# Shaping a nanobody against a ribonuclease P protein

The target is the protein component of ribonuclease P from Hydrogenimonas, part of the enzyme that trims precursor tRNAs. The site lies along an arginine-rich helix and the strands and helices beside it.

Target sequence: MHFESLKRTADFNRVYKSNKRWHDKAFVLFAVPSKKGYGVGFVASKKIGNAVKRARAKRRLRALFLKMAPTLKKGEYVLVAKPPVLELPFSELEKAFNRAIKRLDIGQ

Starting nanobody (VHH): QLQLVESGGGLVQAGGSLRLSCTASGSTTVQGWFRQGPGKEREFVAVILVDDGVSYYVDSVKGRFTISRDNAKNTLYLQMNSLKSEDTAVYYCAALPNPATGRIYWGKGTRVTVSS

All structures and effects on binding described here are computed, and none is measured. Residues are numbered sequentially along each chain, without an antibody numbering scheme.

At the start, the binder's V30, F34, V47 and I104 rest against a stretch of helix bearing the target's R62, A63 and L66. The binder's L49 and D51 meet the target's R59.

## Along the helix and its neighbouring strands

What does I104L do beside the target's L66? The design is expected to be a weaker binder, so the start is kept. The binder's I104 lies against L66, while the leucine version cannot be placed reliably, leaving no contacts to explain the loss.

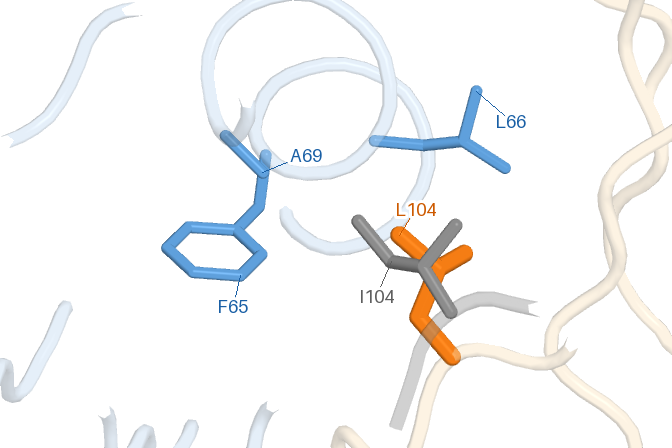
I104L near the target's F65, L66 and A69, with the old side chain gray, the new one orange and target residues blue. Here and below, any dashes link polar atoms that lie close in one sampled model; some don't hold up in repeat predictions, and the text doesn't count them.

How do L49N and G102S fare together? They are expected to give a much stronger binder, and both are carried forward. The binder's N49 touches the target's R59 as leucine did, and S102 grazes the target's L6, G39 and V40. The nanobody shifts: its D52 forms a salt bridge with R59 and its Y56 reaches the target's A63, while its D51, A100 and R103 each lose a contact. Neither change can be credited alone.

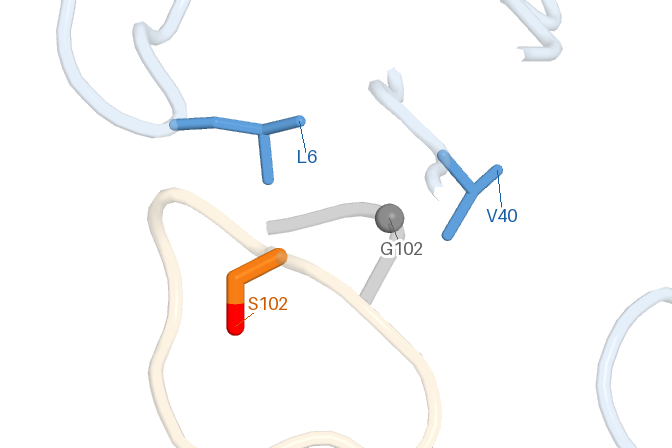
G102S near the target's L6 and V40, with the old binder laid onto the new pose.

What follows from S102F with R103T? This is expected to be a weaker binder than the best design so far. Both original residues touch the target only lightly, whereas F102 presses on the target's G39, V40 and F65, and T103 on its H2. The added contact does not explain the decline.

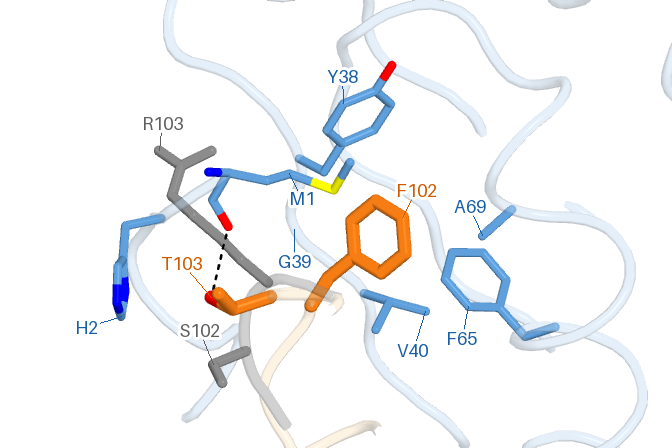
S102F and R103T near the target's H2, G39, V40 and F65, with the old binder laid onto the new pose.

What about T29E and N49Q, facing the target's arginines? A much weaker binder is expected. The binder's E29 forms a salt bridge with the target's R62, which threonine only brushed, and position 49 trades the target's R59 for A63. The nanobody shifts, gaining backbone hydrogen bonds to R62 but separating its V30 from R62 and its Y56 from A63, and breaking its D52 salt bridge. Those losses may outweigh the gains.

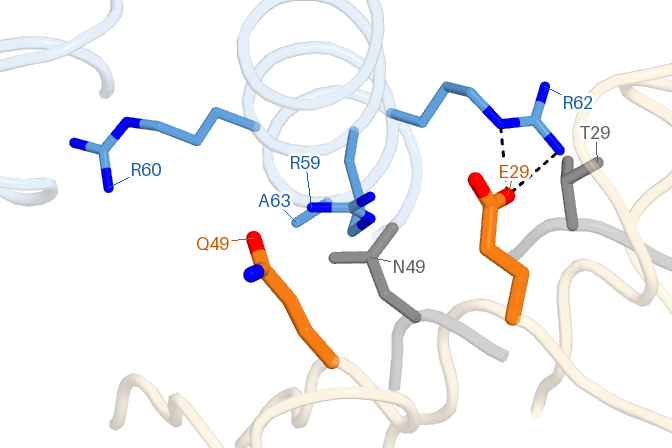
N49Q and T29E beside the target's R59, R60, R62 and A63.

How does Q31M with S102I compare? It is expected to be a weaker binder and is set aside. The binder's position 31 skims the target's L66 either way, while I102 sits against the target's V40 and F42. As with phenylalanine, a bulky side chain at 102 may be unwelcome, though neither is tested alone.

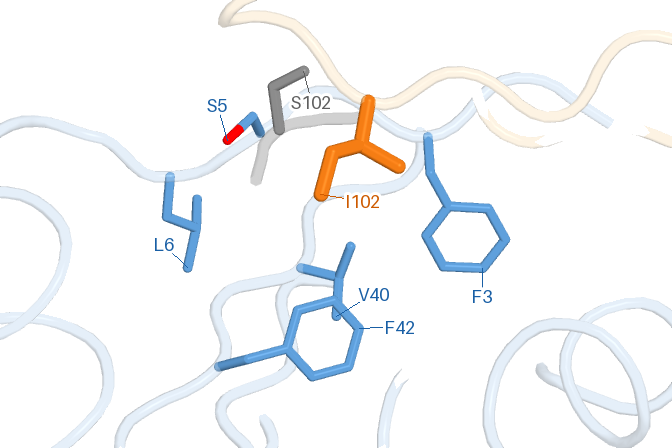
S102I among the target's F3, S5, L6, V40 and F42.

## The helix face from R59 to L66

What happens with V30A alone? The design is expected to be a much weaker binder. The binder's valine nestles against the target's R62, A63 and L66, but alanine hardly reaches L66. The binder's F34 also leaves L66, and its I104 leaves the target's F65. New contacts from its N49 and L96 apparently cannot make up for the lost packing.

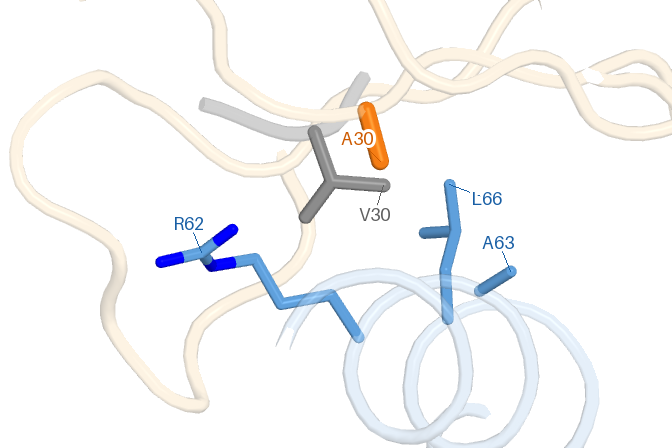
V30A against the target's R62, A63 and L66.

And V30E together with I104W? Here too a much weaker binder is expected. The original residues cover the target's R62, A63, F65 and L66, and the variant has no dependable placement. Burying a charge at 30 or fitting a large ring at 104 could each be costly.

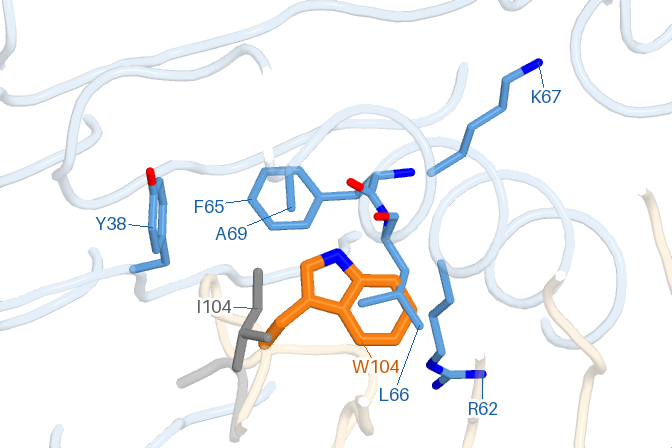
I104W near the target's Y38, F65 and L66, with the variant laid onto the earlier design's pose.

Where do Y56L and R103N lead? The result is expected to be a much weaker binder. The binder's Y56 lies against the target's A63 and F90, while R103 only grazes the target's Y38 and G39. The new arrangement is uncertain, so loss of the tyrosine's fit is just one plausible cause.

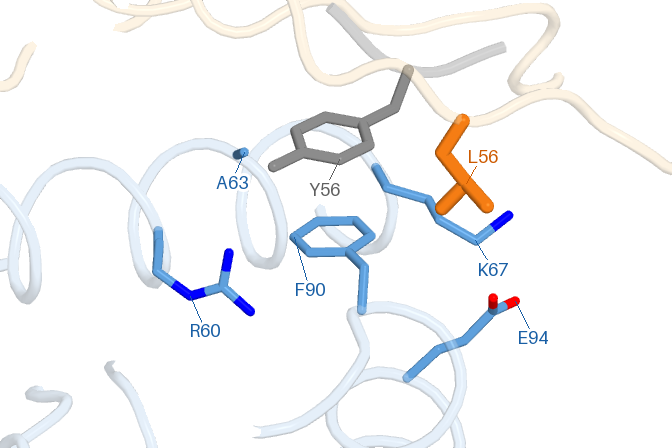
Y56L near the target's R60, A63, K67 and F90.

What does N49D do next to the target's R59? It is expected to make a much weaker binder. Asparagine rests on R59, and an aspartate might seem to complement that arginine, yet no convincing complex emerges. Perhaps another negative charge is poorly tolerated near the binder's own D51 and D52.

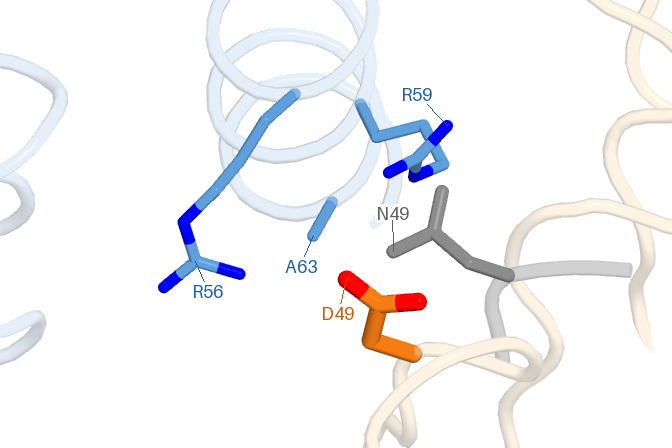
N49D beside the target's R56, R59 and A63.

How does the pair V30L and D51G fare? This design is expected to be a much weaker binder. The binder's V30 fits closely against the helix, whereas D51 scarcely meets the target's R59. Leucine may be too long, or glycine may loosen its loop, but the variant's contacts are too uncertain to tell.

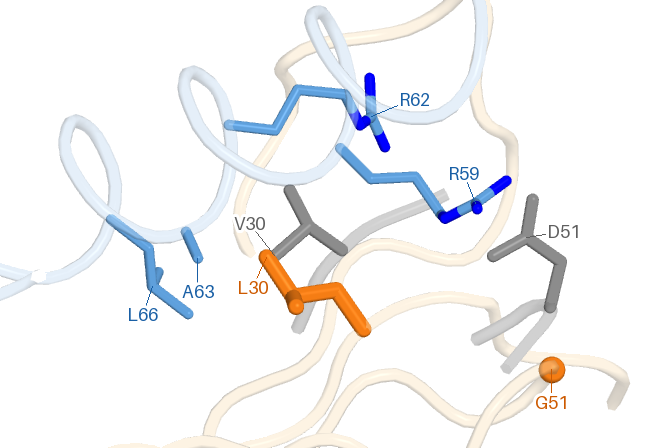
V30L and D51G along the target's R59, R62, A63 and L66.

What comes of Q31M with N49F? The expectation is a much weaker binder. The binder's Q31 only brushes the target's L66, while N49 sits against its R59. No reliable pose results, so crowding by the phenyl ring remains a guess.

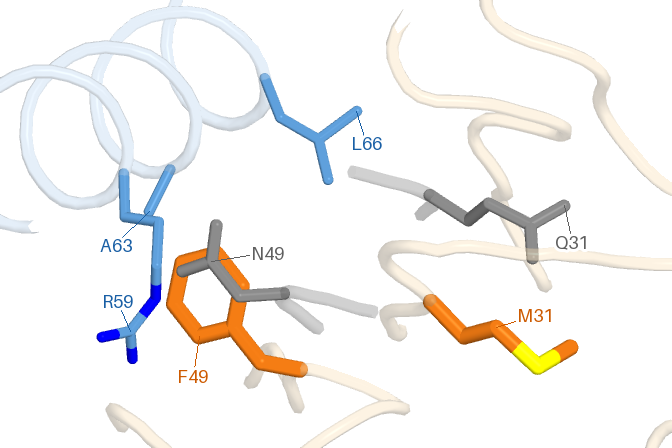
N49F and Q31M near the target's R59, A63 and L66.

## The strand around V40 and the flanking helices

What does T101F do in the binder's third variable loop? The design is expected to be a much stronger binder and becomes the best design so far. Threonine hardly reaches the target's S5, V40 and G41. Phenylalanine contacts the target's D11, F12 and V15 on a helix and G39, V40, G41 and E76 on the strands, probably filling a partly hydrophobic hollow between them. The binder's T29 also settles against the target's R62.

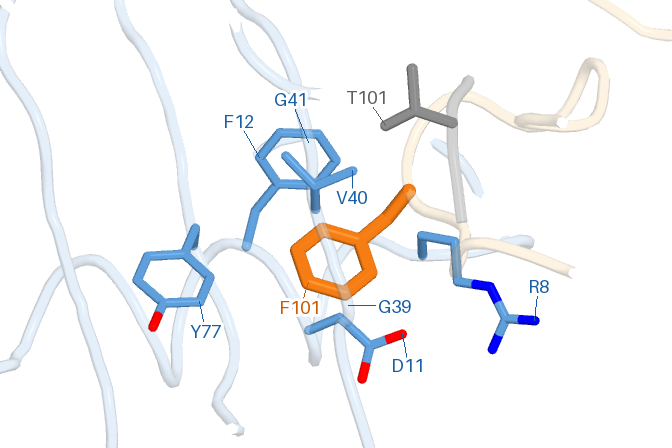
T101F among the target's D11, F12, G39, V40 and G41, with the old binder laid onto the new pose.

What about two tryptophans, T29W and Y56W? They are expected to yield a much weaker binder. The binder's W29 meets the target's R62 as threonine did, while W56 keeps the target's F90 but loses A63. The larger rings find no new partners, and the lost contact may matter.

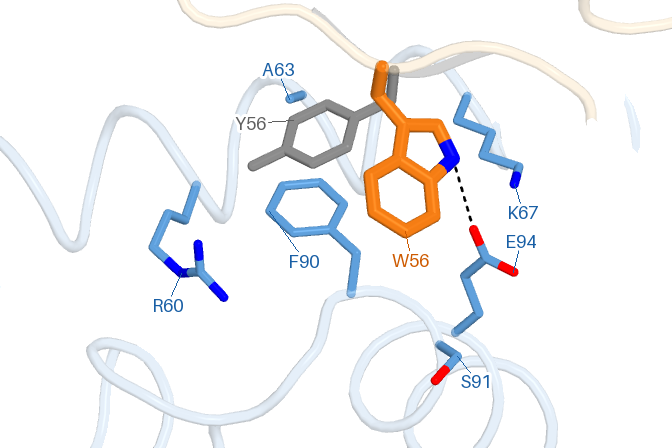
Y56W near the target's R60, A63, K67 and F90.

How does V30F compare? It is expected to be a much weaker binder. Valine's contacts with the target's R62, A63 and L66 give way to an unresolved pose, which suggests there is too little room for a ring against the helix.

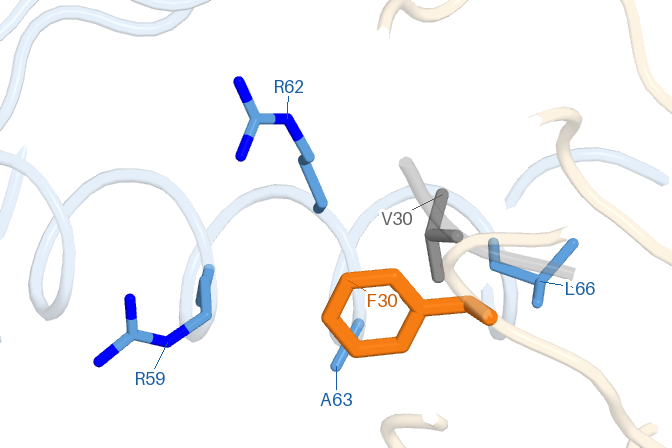
V30F facing the target's R59, R62, A63 and L66.

What happens when Q31M and I104L are combined? A stronger binder is expected, and both changes are kept. The binder's M31 skims the target's L66, as glutamine did. L104 retains isoleucine's packing and backbone hydrogen bond with the target's Y38 but lets go of F65 and L66. Elsewhere, the binder's P99 gains a backbone hydrogen bond to the target's R62, its T29 leaves R62, and its R103 forms a salt bridge with the target's E76. The loop may be better seated. Since I104L alone was unfavorable in the starting design, its effect seems to depend on its surroundings.

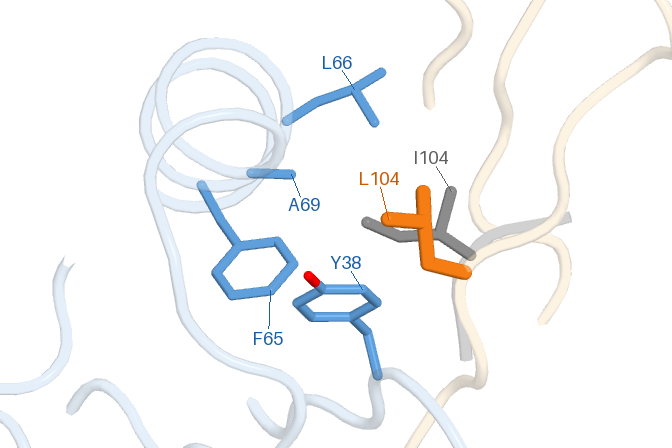
I104L beside the target's Y38, F65, L66 and A69.

What is the effect of S102T? The design is expected to be about as strong a binder as the best design so far, and serine stays. Both residues form a backbone-to-backbone hydrogen bond with the target's V40. The binder's T29, F34 and W106 gain contacts while the P99 hydrogen bond and R103 salt bridge disappear, apparently an even trade.

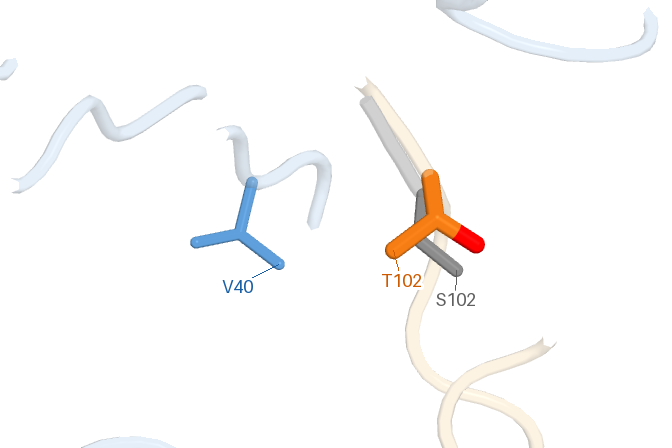
S102T next to the target's V40.

How do Y56I and A100L fare? The pair is expected to make a much weaker binder. The binder's I56 holds the target's F90 but loses A63, as tryptophan did. L100 leans on the target's F42, where alanine lightly touched R8, F12 and V40 to F42, and the binder's W106 reaches the target's P70. Either change could be responsible.

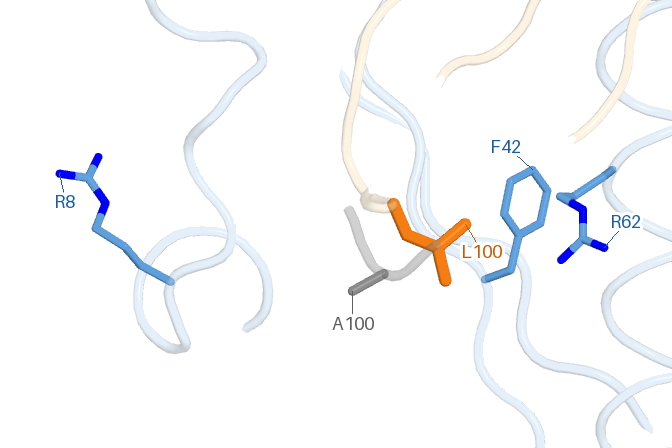
A100L near the target's R8, F42 and R62.

## The interface as a whole

The best design overall carries Q31M, L49N, T101F, G102S and I104L. It is expected to be a much stronger binder than the start, and its interface is predicted with confidence.

Its sequence: QLQLVESGGGLVQAGGSLRLSCTASGSTTVMGWFRQGPGKEREFVAVINVDDGVSYYVDSVKGRFTISRDNAKNTLYLQMNSLKSEDTAVYYCAALPNPAFSRLYWGKGTRVTVSS

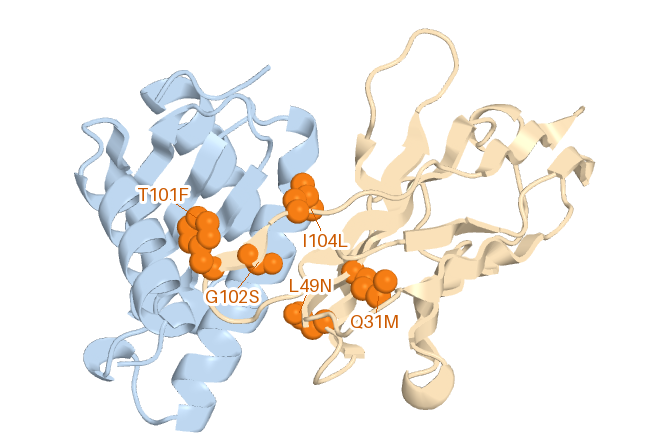
The whole final complex, with the target pale blue, the binder pale orange and side chains that differ from the start as orange spheres.

Against the target's arginine-rich helix, the predictions favor a compact valine at binder position 30, with F34, F44 and V47 covering the surface around the target's L66. They favor a neutral asparagine at 49 and the acidic D52 beside the target's R59, and a tyrosine at 56 spanning its A63 and F90, although 56 is only ever changed alongside another position.

Along the strands, they favor phenylalanine at binder position 101, the clearest gain from a single change. Serine or threonine suits 102, whose backbone pairs with the target's V40. Leucine at 104, in the company of M31, lies against the target's Y38, and the binder's R103 pairs with the target's E76 despite the like charge of R14 nearby.

The predictions argue against shrinking, enlarging or charging the binder's V30, and against aspartate at 49. Less certainly, since these changes come in pairs, they disfavor glutamine or phenylalanine at 49, bulky residues at 100 or 102, and replacing Y56.